Engineer: The target is a carboxypeptidase-like regulatory domain-containing protein from Bacteroidales: MKKCLLLLGAVIFLLSGCGTYNYDIFASVSGVITDAADGTPLENVSVTIIPGANSILTGADGKFNFSDLEEGQYTVSVQKSGYQSNRKTITAVSGETVNADITMAIIPTN

The starting antibody Fv, with each chain numbered sequentially, is: VH: QVQLVESGGGSVQPGRSLRLSCEASGFTFSSSTMHWVRQPPGKGLEWVSSIYTGGGITAYADSVKGRFTISRDNARNSLYLQMNSLRLEDTAFYYCAKEPDYTRRYPPSRGYWGQGTLVTVSS VL: QSVLTQPPSASGTPGQRVTISCSGSSSNIDGSPVYWYQQLPGTAPKLLIYRNSKRPSGVPDRFSGSRSGTSASLAISGLRSEDEADYYCAAYDLSGTIKLVFGTGTKVTVL

Structure prediction before any mutation:
Amino acid sequence: MKKCLLLLGAVIFLLSGCGTYNYDIFASVSGVITDAADGTPLENVSVTIIPGANSILTGADGKFNFSDLEEGQYTVSVQKSGYQSNRKTITAVSGETVNADITMAIIPTN
Amino acid sequence: QVQLVESGGGSVQPGRSLRLSCEASGFTFSSSTMHWVRQPPGKGLEWVSSIYTGGGITAYADSVKGRFTISRDNARNSLYLQMNSLRLEDTAFYYCAKEPDYTRRYPPSRGYWGQGTLVTVSS
Amino acid sequence: QSVLTQPPSASGTPGQRVTISCSGSSSNIDGSPVYWYQQLPGTAPKLLIYRNSKRPSGVPDRFSGSRSGTSASLAISGLRSEDEADYYCAAYDLSGTIKLVFGTGTKVTVL
Repeated sequence: MKKCLLLLGAVIFLLSGCGTYNYDIFASVSGVITDAADGTPLENVSVTIIPGANSILTGADGKFNFSDLEEGQYTVSVQKSGYQSNRKTITAVSGETVNADITMAIIPTN
Repeated sequence: QVQLVESGGGSVQPGRSLRLSCEASGFTFSSSTMHWVRQPPGKGLEWVSSIYTGGGITAYADSVKGRFTISRDNARNSLYLQMNSLRLEDTAFYYCAKEPDYTRRYPPSRGYWGQGTLVTVSS
Repeated sequence: QSVLTQPPSASGTPGQRVTISCSGSSSNIDGSPVYWYQQLPGTAPKLLIYRNSKRPSGVPDRFSGSRSGTSASLAISGLRSEDEADYYCAAYDLSGTIKLVFGTGTKVTVL
């Protein structure tokens, strides 16, 4: 098998060697949002990636994914009612899925 | 060619409502985060509201929260701002603005602004 | 309620370099890309700089941007009379619900 396979995305390539065309390979950022105290996944978390300001709400599994990204620095910011906001800065790398798991703590009450 | 055309501005009395529209063309509207930004005559830019791609998530400036509602119709390439309970301080040019595109699937589409529509709130 | 602070004005003669600062905080510029907008008199704002230092197609390379820590800077080299405009920085505030924040604006005058 050739390691430089046909890629189905922006551009299709056939090569005898290996590697990927970095300008044609997109990056992804994914992760799971969990409760800091018990590690359970958090639903209905607003997850926003900056730049681009694309946003999603998590389901019961607490998962999120942002795909088709240009490489570079991103910040993933999370908000949920009753929880302290949080964020994580990562560098997205072409051809990879970078992990941005984030925990959230309940807002302390007096 | 990217175009954003705002409409729906006008003169109204305090407490009344207006609905602004922004018609978009020349880019993939459904995959773009959109903003409303206002500028009182002779003053600086003030962010009003955003509607993010995916999930329909919205955000509002504190000064308009509870009175203004941002929405979009992806089938019609249209962005809206419903402005209720208008106040004198809401008098401004209202701009529709597109977030720059940060994906690799399409040729990059940069941020663009419409020409603005004037909202005047006066007695 | 956050705002990015810019000097209210800056000036230079044709051919000079003018810089405009944009002061923010750890809740905005430190974690957000910085945008710069040019607003010529009587017109809508136009994007000059995105992702701190990138220029859209059609923006001359005499416009440059940078970010360091909680601050950003726009530089205009080879100042021209058509550069007389208002300039705004912008960034996202990340301290709570994501909000776009504009700078206070800088009027550039060409002497």

Analyst: All structures and outcomes here come from computation, with nothing measured by experiment.

Engineer: The first candidate is heavy G54→E + heavy E99→L + light S27→E + light Y35→P. Heavy E99 rests against target G52. Heavy G54 grazes target S55 and I56, light S27 target R87, and light Y35 target P51. Is this a better or worse binder?

Analyst: A worse one, by prediction, so the start remains our baseline. Light E27 forms a salt bridge with target R87, but the other replaced positions lose contact, and light S26 loses its hydrogen bond to that arginine. These losses probably outweigh the gains.

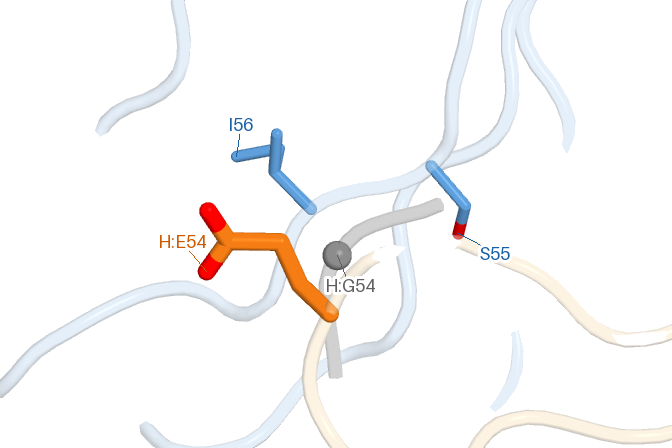
Heavy G54→E is shown near target S55 and I56, with the old residue gray, the new one orange and the target blue. Here and below, any dashes link polar atoms that lie close in one sampled model; a bond that most other predictions lack is treated as absent in the text.

Engineer: Heavy T103 brushes target D68, L69 and E70, while heavy R104 contacts target Y23 and E70 and hydrogen-bonds to the former's backbone. Would heavy T103→S + heavy R104→P beat the baseline?

Analyst: Most likely, yes, and the prediction makes it the new baseline. Heavy S103 hydrogen-bonds to the backbone of target D68, and heavy P104 nestles against target I25, F26, L69 and E70. Proline plausibly suits this largely nonpolar patch while stiffening CDR-H3, though either replacement could contribute.

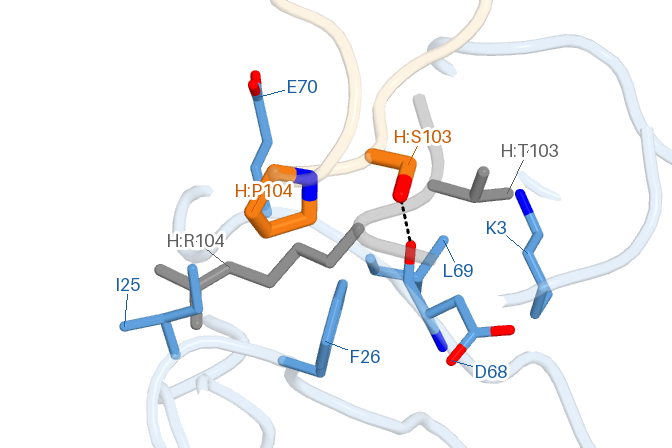
Heavy R104→P + heavy T103→S are shown with target I25, F26, D68, L69 and E70.

Engineer: Any binding benefit from heavy T28→R + heavy S103→A + light S27→G + light L94→R? Heavy T28 has no stable contact, and heavy S103 bonds to target D68. Light L94 leans on target R87, which light S27 only skims.

Analyst: None. It's a large predicted liability, and the baseline stays. No reliable pose emerges, so contacts cannot explain it. Alanine lacks serine's hydroxyl, and light R94 might repel target R87, but neither cause is established.

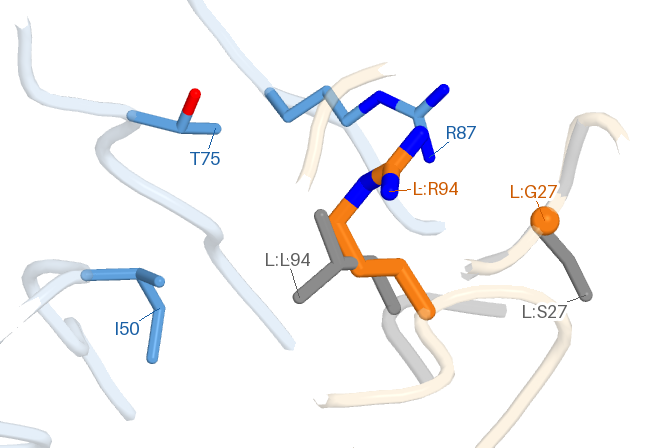
Light L94→R + light S27→G are overlaid on the earlier pose beside target I50, T75 and R87.

Engineer: Light S26 hydrogen-bonds through its backbone to target R87, and light T97 grazes target Q79. Does light S26→D + light T97→S cost us anything?

Analyst: No cost; predicted binding holds about level, and we keep the baseline. Both contacts persist, probably because a backbone bond can survive a side-chain change and the other contact is marginal.

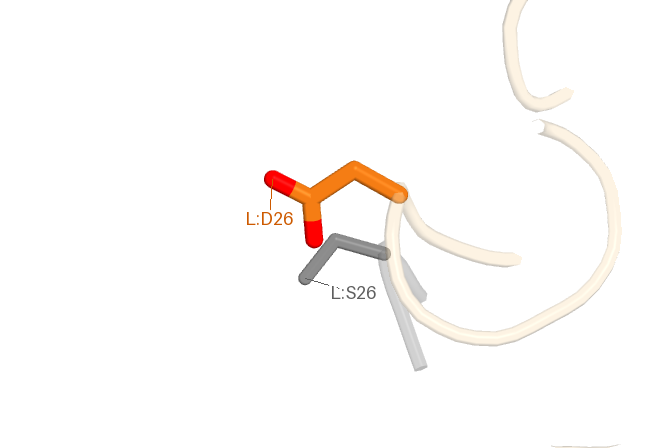
Light S26→D is shown with no target residue near enough to draw.

Engineer: Heavy Y102 lies against target P51, G52 and E70, sharing a backbone-to-backbone hydrogen bond with the last. Light S95 brushes target S85. Describe the change in predicted affinity from heavy Y102→F + light S95→P.

Analyst: Predicted affinity falls, so neither is kept. Heavy F102 retains target P51 and G52 but loses its packing and bond with target E70, while light P95 skims target R87. Tyrosine's hydroxyl may help position CDR-H3, although the proline could also be responsible.

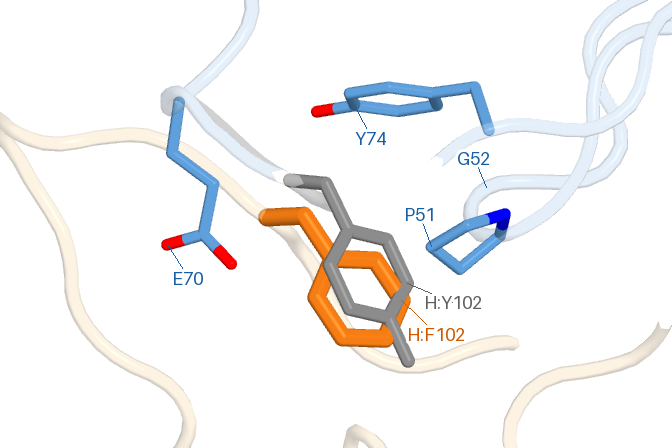
Heavy Y102→F is shown with target P51, G52, E70 and Y74.

Engineer: Heavy Y52 rests on target A53, heavy T53 hydrogen-bonds to target N54 and the target S55 backbone, and light Y35 just reaches target P51. Where does heavy Y52→N + heavy T53→Q + light Y35→W stand against the baseline?

Analyst: Ahead in the predictions, so all three carry forward. Heavy N52 now bonds to the target S55 backbone, heavy Q53 both bonds to and lies along target N54, and light W35 presses on target P51. Amides seem suited to this strand's polar groups, and a larger ring can cover proline better, but the individual contributions are unresolved.

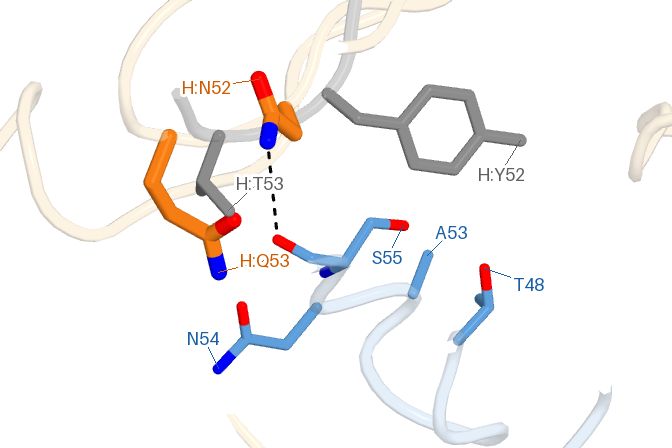
Heavy T53→Q + heavy Y52→N are shown with target T48, A53, N54 and S55.

Engineer: Heavy G111 has no lasting target contact, and light T97 grazes target Q79. Does heavy G111→A + light T97→V make a better or worse binder?

Analyst: Neither; it is predicted to stay comparable, and the baseline stands. Heavy A111 remains out of contact and light V97 still grazes target Q79, which may explain the indifference. A salt bridge appears between heavy R105 and target D68 without a clear net benefit.

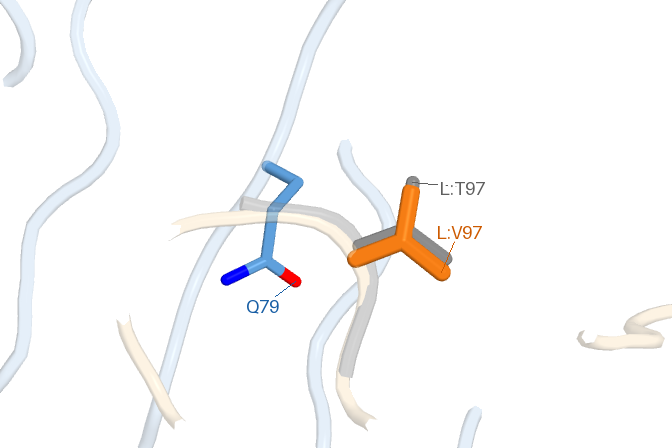
Light T97→V is shown beside target Q79.

Engineer: Would heavy N52→R + heavy Q53→T + heavy P104→R + heavy S109→R beat the baseline if built? Heavy N52 and Q53 bond to target S55 and N54 respectively, heavy P104 covers the patch around target F26, and heavy S109 has no stable contact.

Analyst: Probably not; it is predicted to fall far short and is dropped. Heavy R52 bonds to the target A53 backbone instead, and heavy T53 keeps only glancing contacts. Heavy R104 gains a salt bridge to target E71 but leaves target I25 and L69. The added charge pairing apparently cannot offset a poorer fit in both loops.

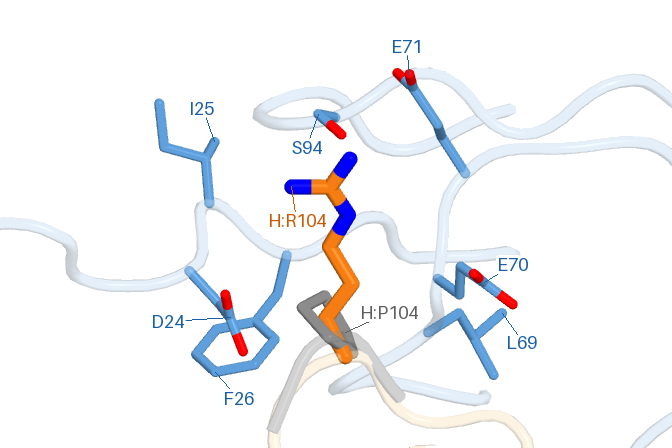
Heavy P104→R is shown with target D24, I25, F26, L69, E70 and E71.

Engineer: Heavy N52 bonds to the target S55 backbone, and heavy R105 lies against target F26. Any benefit from heavy N52→R + heavy R105→V?

Analyst: None. The pair is a major predicted liability, so the baseline holds. Heavy V105 still meets target F26, but heavy R52 shifts to target T48 and G52. Heavy T33 loses its bond to target A53, and heavy I57 leaves target I56 and L57. Heavy R52 features in both this setback and the previous one, suggesting that its bulk disturbs its neighbors.

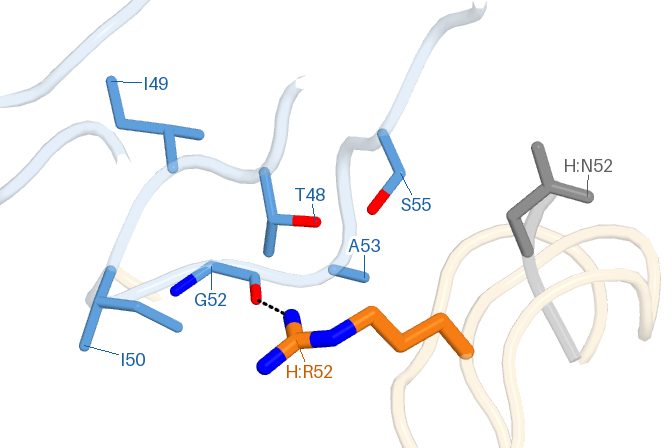
Heavy N52→R is shown with target T48, G52, A53 and S55.

Engineer: Heavy Y102 contacts target P51, G52 and E70, and light Y92 contacts target I50 and A53. Does heavy Y102→H + light Y92→H cost any binding?

Analyst: Yes, predicted binding weakens, and both tyrosines stay. Heavy H102 keeps the backbone bond to target E70 but loses target G52, while light H92 loses target A53. The smaller, more polar rings probably cover this surface less well, despite new contacts elsewhere.

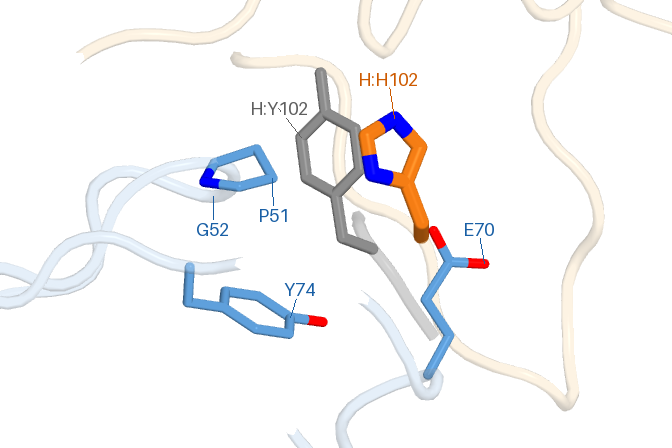
Heavy Y102→H is shown with target P51, G52, E70 and Y74.

Engineer: Heavy T33 bonds to the target A53 backbone, heavy G55 has no stable contact, heavy P104 covers the target F26 patch, and light I98 spans target T48, I50, S77 and Q79. How does predicted affinity change with heavy T33→W + heavy G55→N + heavy P104→A + light I98→P?

Analyst: Predicted affinity drops, leaving the baseline unchanged. Heavy N55 reaches target L57, and heavy W33 meets target T48 and A53, though without the hydrogen bond. Heavy A104 retains only target F26, light P98 loses target Q79, and heavy N52 no longer bonds to target S55. Lost bonds and thinner packing are both plausible causes.

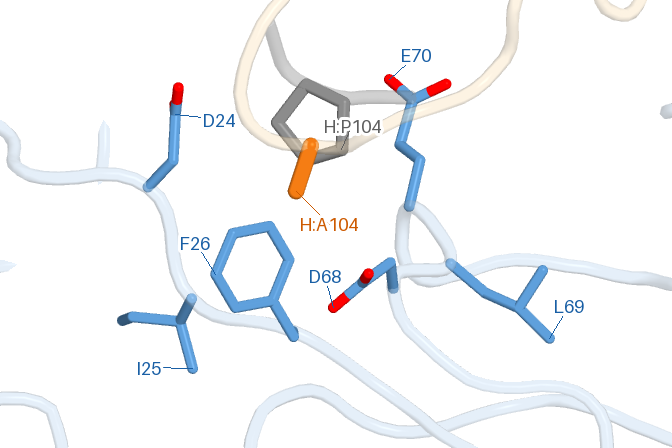
Heavy P104→A is shown with target I25, F26, L69 and E70.

Engineer: Where does heavy P104→L + light D30→S + light S32→A + light L94→R stand? Heavy P104 occupies that same patch, light D30 has no lasting contact, light S32 brushes target I50, and light L94 leans on target R87.

Analyst: Far behind the baseline in predicted binding, so it is discarded. There is no dependable pose to read contacts from. Both candidates carrying light R94 end this way, which casts suspicion on a positive charge beside target R87 without isolating it.

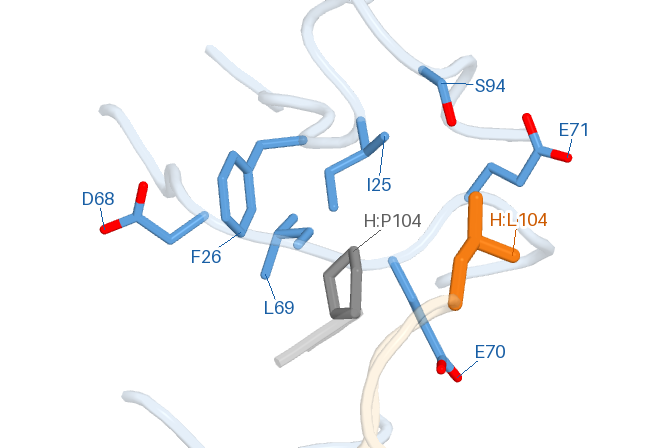
Heavy P104→L is overlaid on the earlier pose beside target I25, F26, L69 and E70.

Engineer: Heavy S103 bonds to the target D68 backbone, while heavy Y106, heavy S109 and light N28 lack stable target contacts. Is heavy S103→T + heavy Y106→S + heavy S109→R + light N28→D better or worse?

Analyst: A better binder by prediction, and it becomes the baseline. Heavy T103 keeps the bond, and the other three remain out of contact. Heavy Q53 gains a bond to the target S55 backbone and heavy R105 a salt bridge to target D68, while light Y92 loses target A53. The benefit may come indirectly through loop shape. Contacts explain it poorly, since that bridge also appears in an earlier neutral candidate.

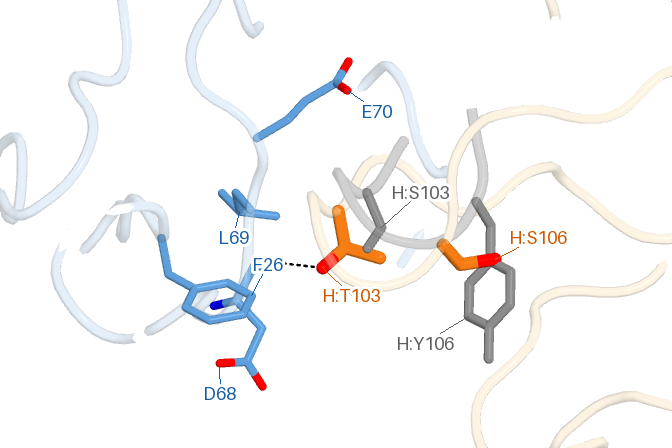
Heavy S103→T + heavy Y106→S are shown with target F26, D68, L69 and E70.

Engineer: Heavy P100 skims target G52, heavy T103 bonds to target D68, light Y92 rests on target I50, and the light G96 backbone bonds to target Q79. Would heavy P100→L + heavy T103→S + light Y92→D + light G96→L beat the baseline?

Analyst: Probably not; it falls short in the predictions and is set aside. Heavy L100 and light D92 keep their contacts, but heavy S103 and light L96 lose their bonds, although light S95 picks up target Q79. CDR-L1 also loses contacts with target I50, P51 and T75. Since heavy S103 serves well in earlier baselines, a disturbed light chain seems the likelier cause.

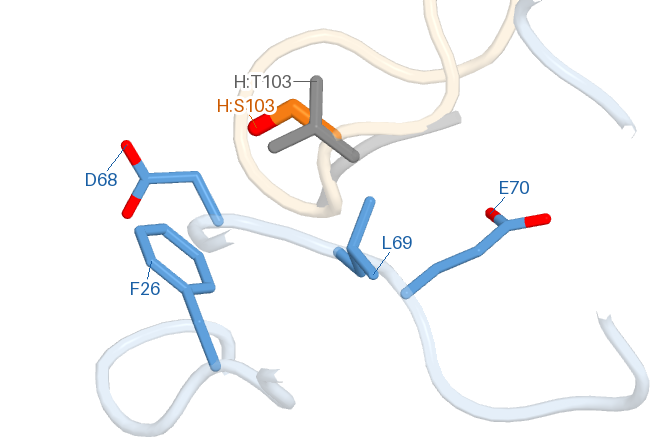
Heavy T103→S is shown with target F26, D68, L69 and E70.

Engineer: Heavy Q53 bonds to target N54 and S55, heavy E99 lies against target G52 and A53, and the light D30 backbone bonds to target R87. Any benefit from heavy Q53→R + heavy E99→N + light D30→R?

Analyst: None. Predicted binding is far worse, so the baseline remains. Heavy N99 bonds to the target G52 backbone, but heavy R53 only grazes the target, light R30 loses contact, and heavy T103 loses its bond to target D68. The missing hydrogen bonds, perhaps with repulsion between light R30 and target R87, could account for it.

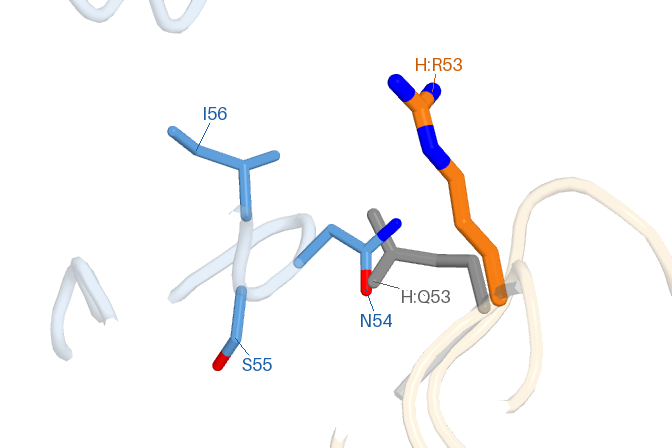
Heavy Q53→R is shown with target N54, S55 and I56.

Engineer: Which design is best overall?

Analyst: The current baseline, predicted to bind far better than the start, with a confidently modelled interface. It carries heavy Y52→N + heavy T53→Q + heavy R104→P + heavy Y106→S + heavy S109→R + light N28→D + light Y35→W: VH: QVQLVESGGGSVQPGRSLRLSCEASGFTFSSSTMHWVRQPPGKGLEWVSSINQGGGITAYADSVKGRFTISRDNARNSLYLQMNSLRLEDTAFYYCAKEPDYTPRSPPRRGYWGQGTLVTVSS VL: QSVLTQPPSASGTPGQRVTISCSGSSSDIDGSPVWWYQQLPGTAPKLLIYRNSKRPSGVPDRFSGSRSGTSASLAISGLRSEDEADYYCAAYDLSGTIKLVFGTGTKVTVL

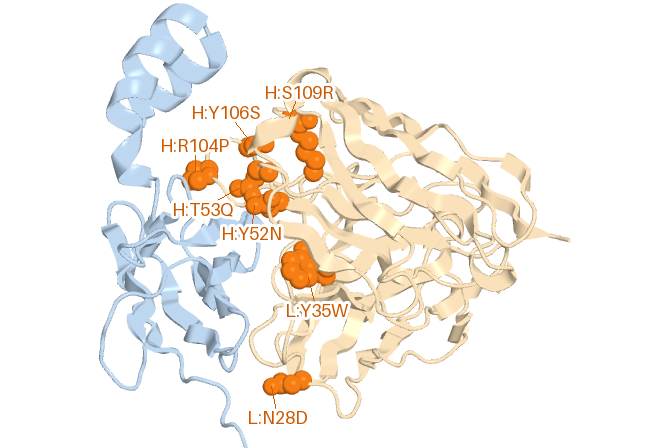
The whole final complex shows the target in pale blue, the binder in pale orange, and side chains that differ from the start as orange spheres.

Engineer: What does this target want from a binder?

Analyst: The predictions favor hydrogen-bonding side chains along target A53 to S55, supplied by heavy T33, N52 and Q53, with nonpolar heavy I57 alongside. In CDR-H3 they favor tyrosine at heavy 102, a small hydroxyl residue at heavy 103 for the target D68 backbone, and proline at heavy 104 against target I25, F26 and L69. The rings of light P33, W35 and Y92 cover target I50 and P51, while aliphatic light L94 and I98 extend the packing toward target R87 and Q79.

They disfavor candidates with arginine at heavy 52, 53 or 104 or at light 30 or 94, and those that shrink the contacting tyrosines. Because the replacements all come in groups, each single-position preference remains an inference.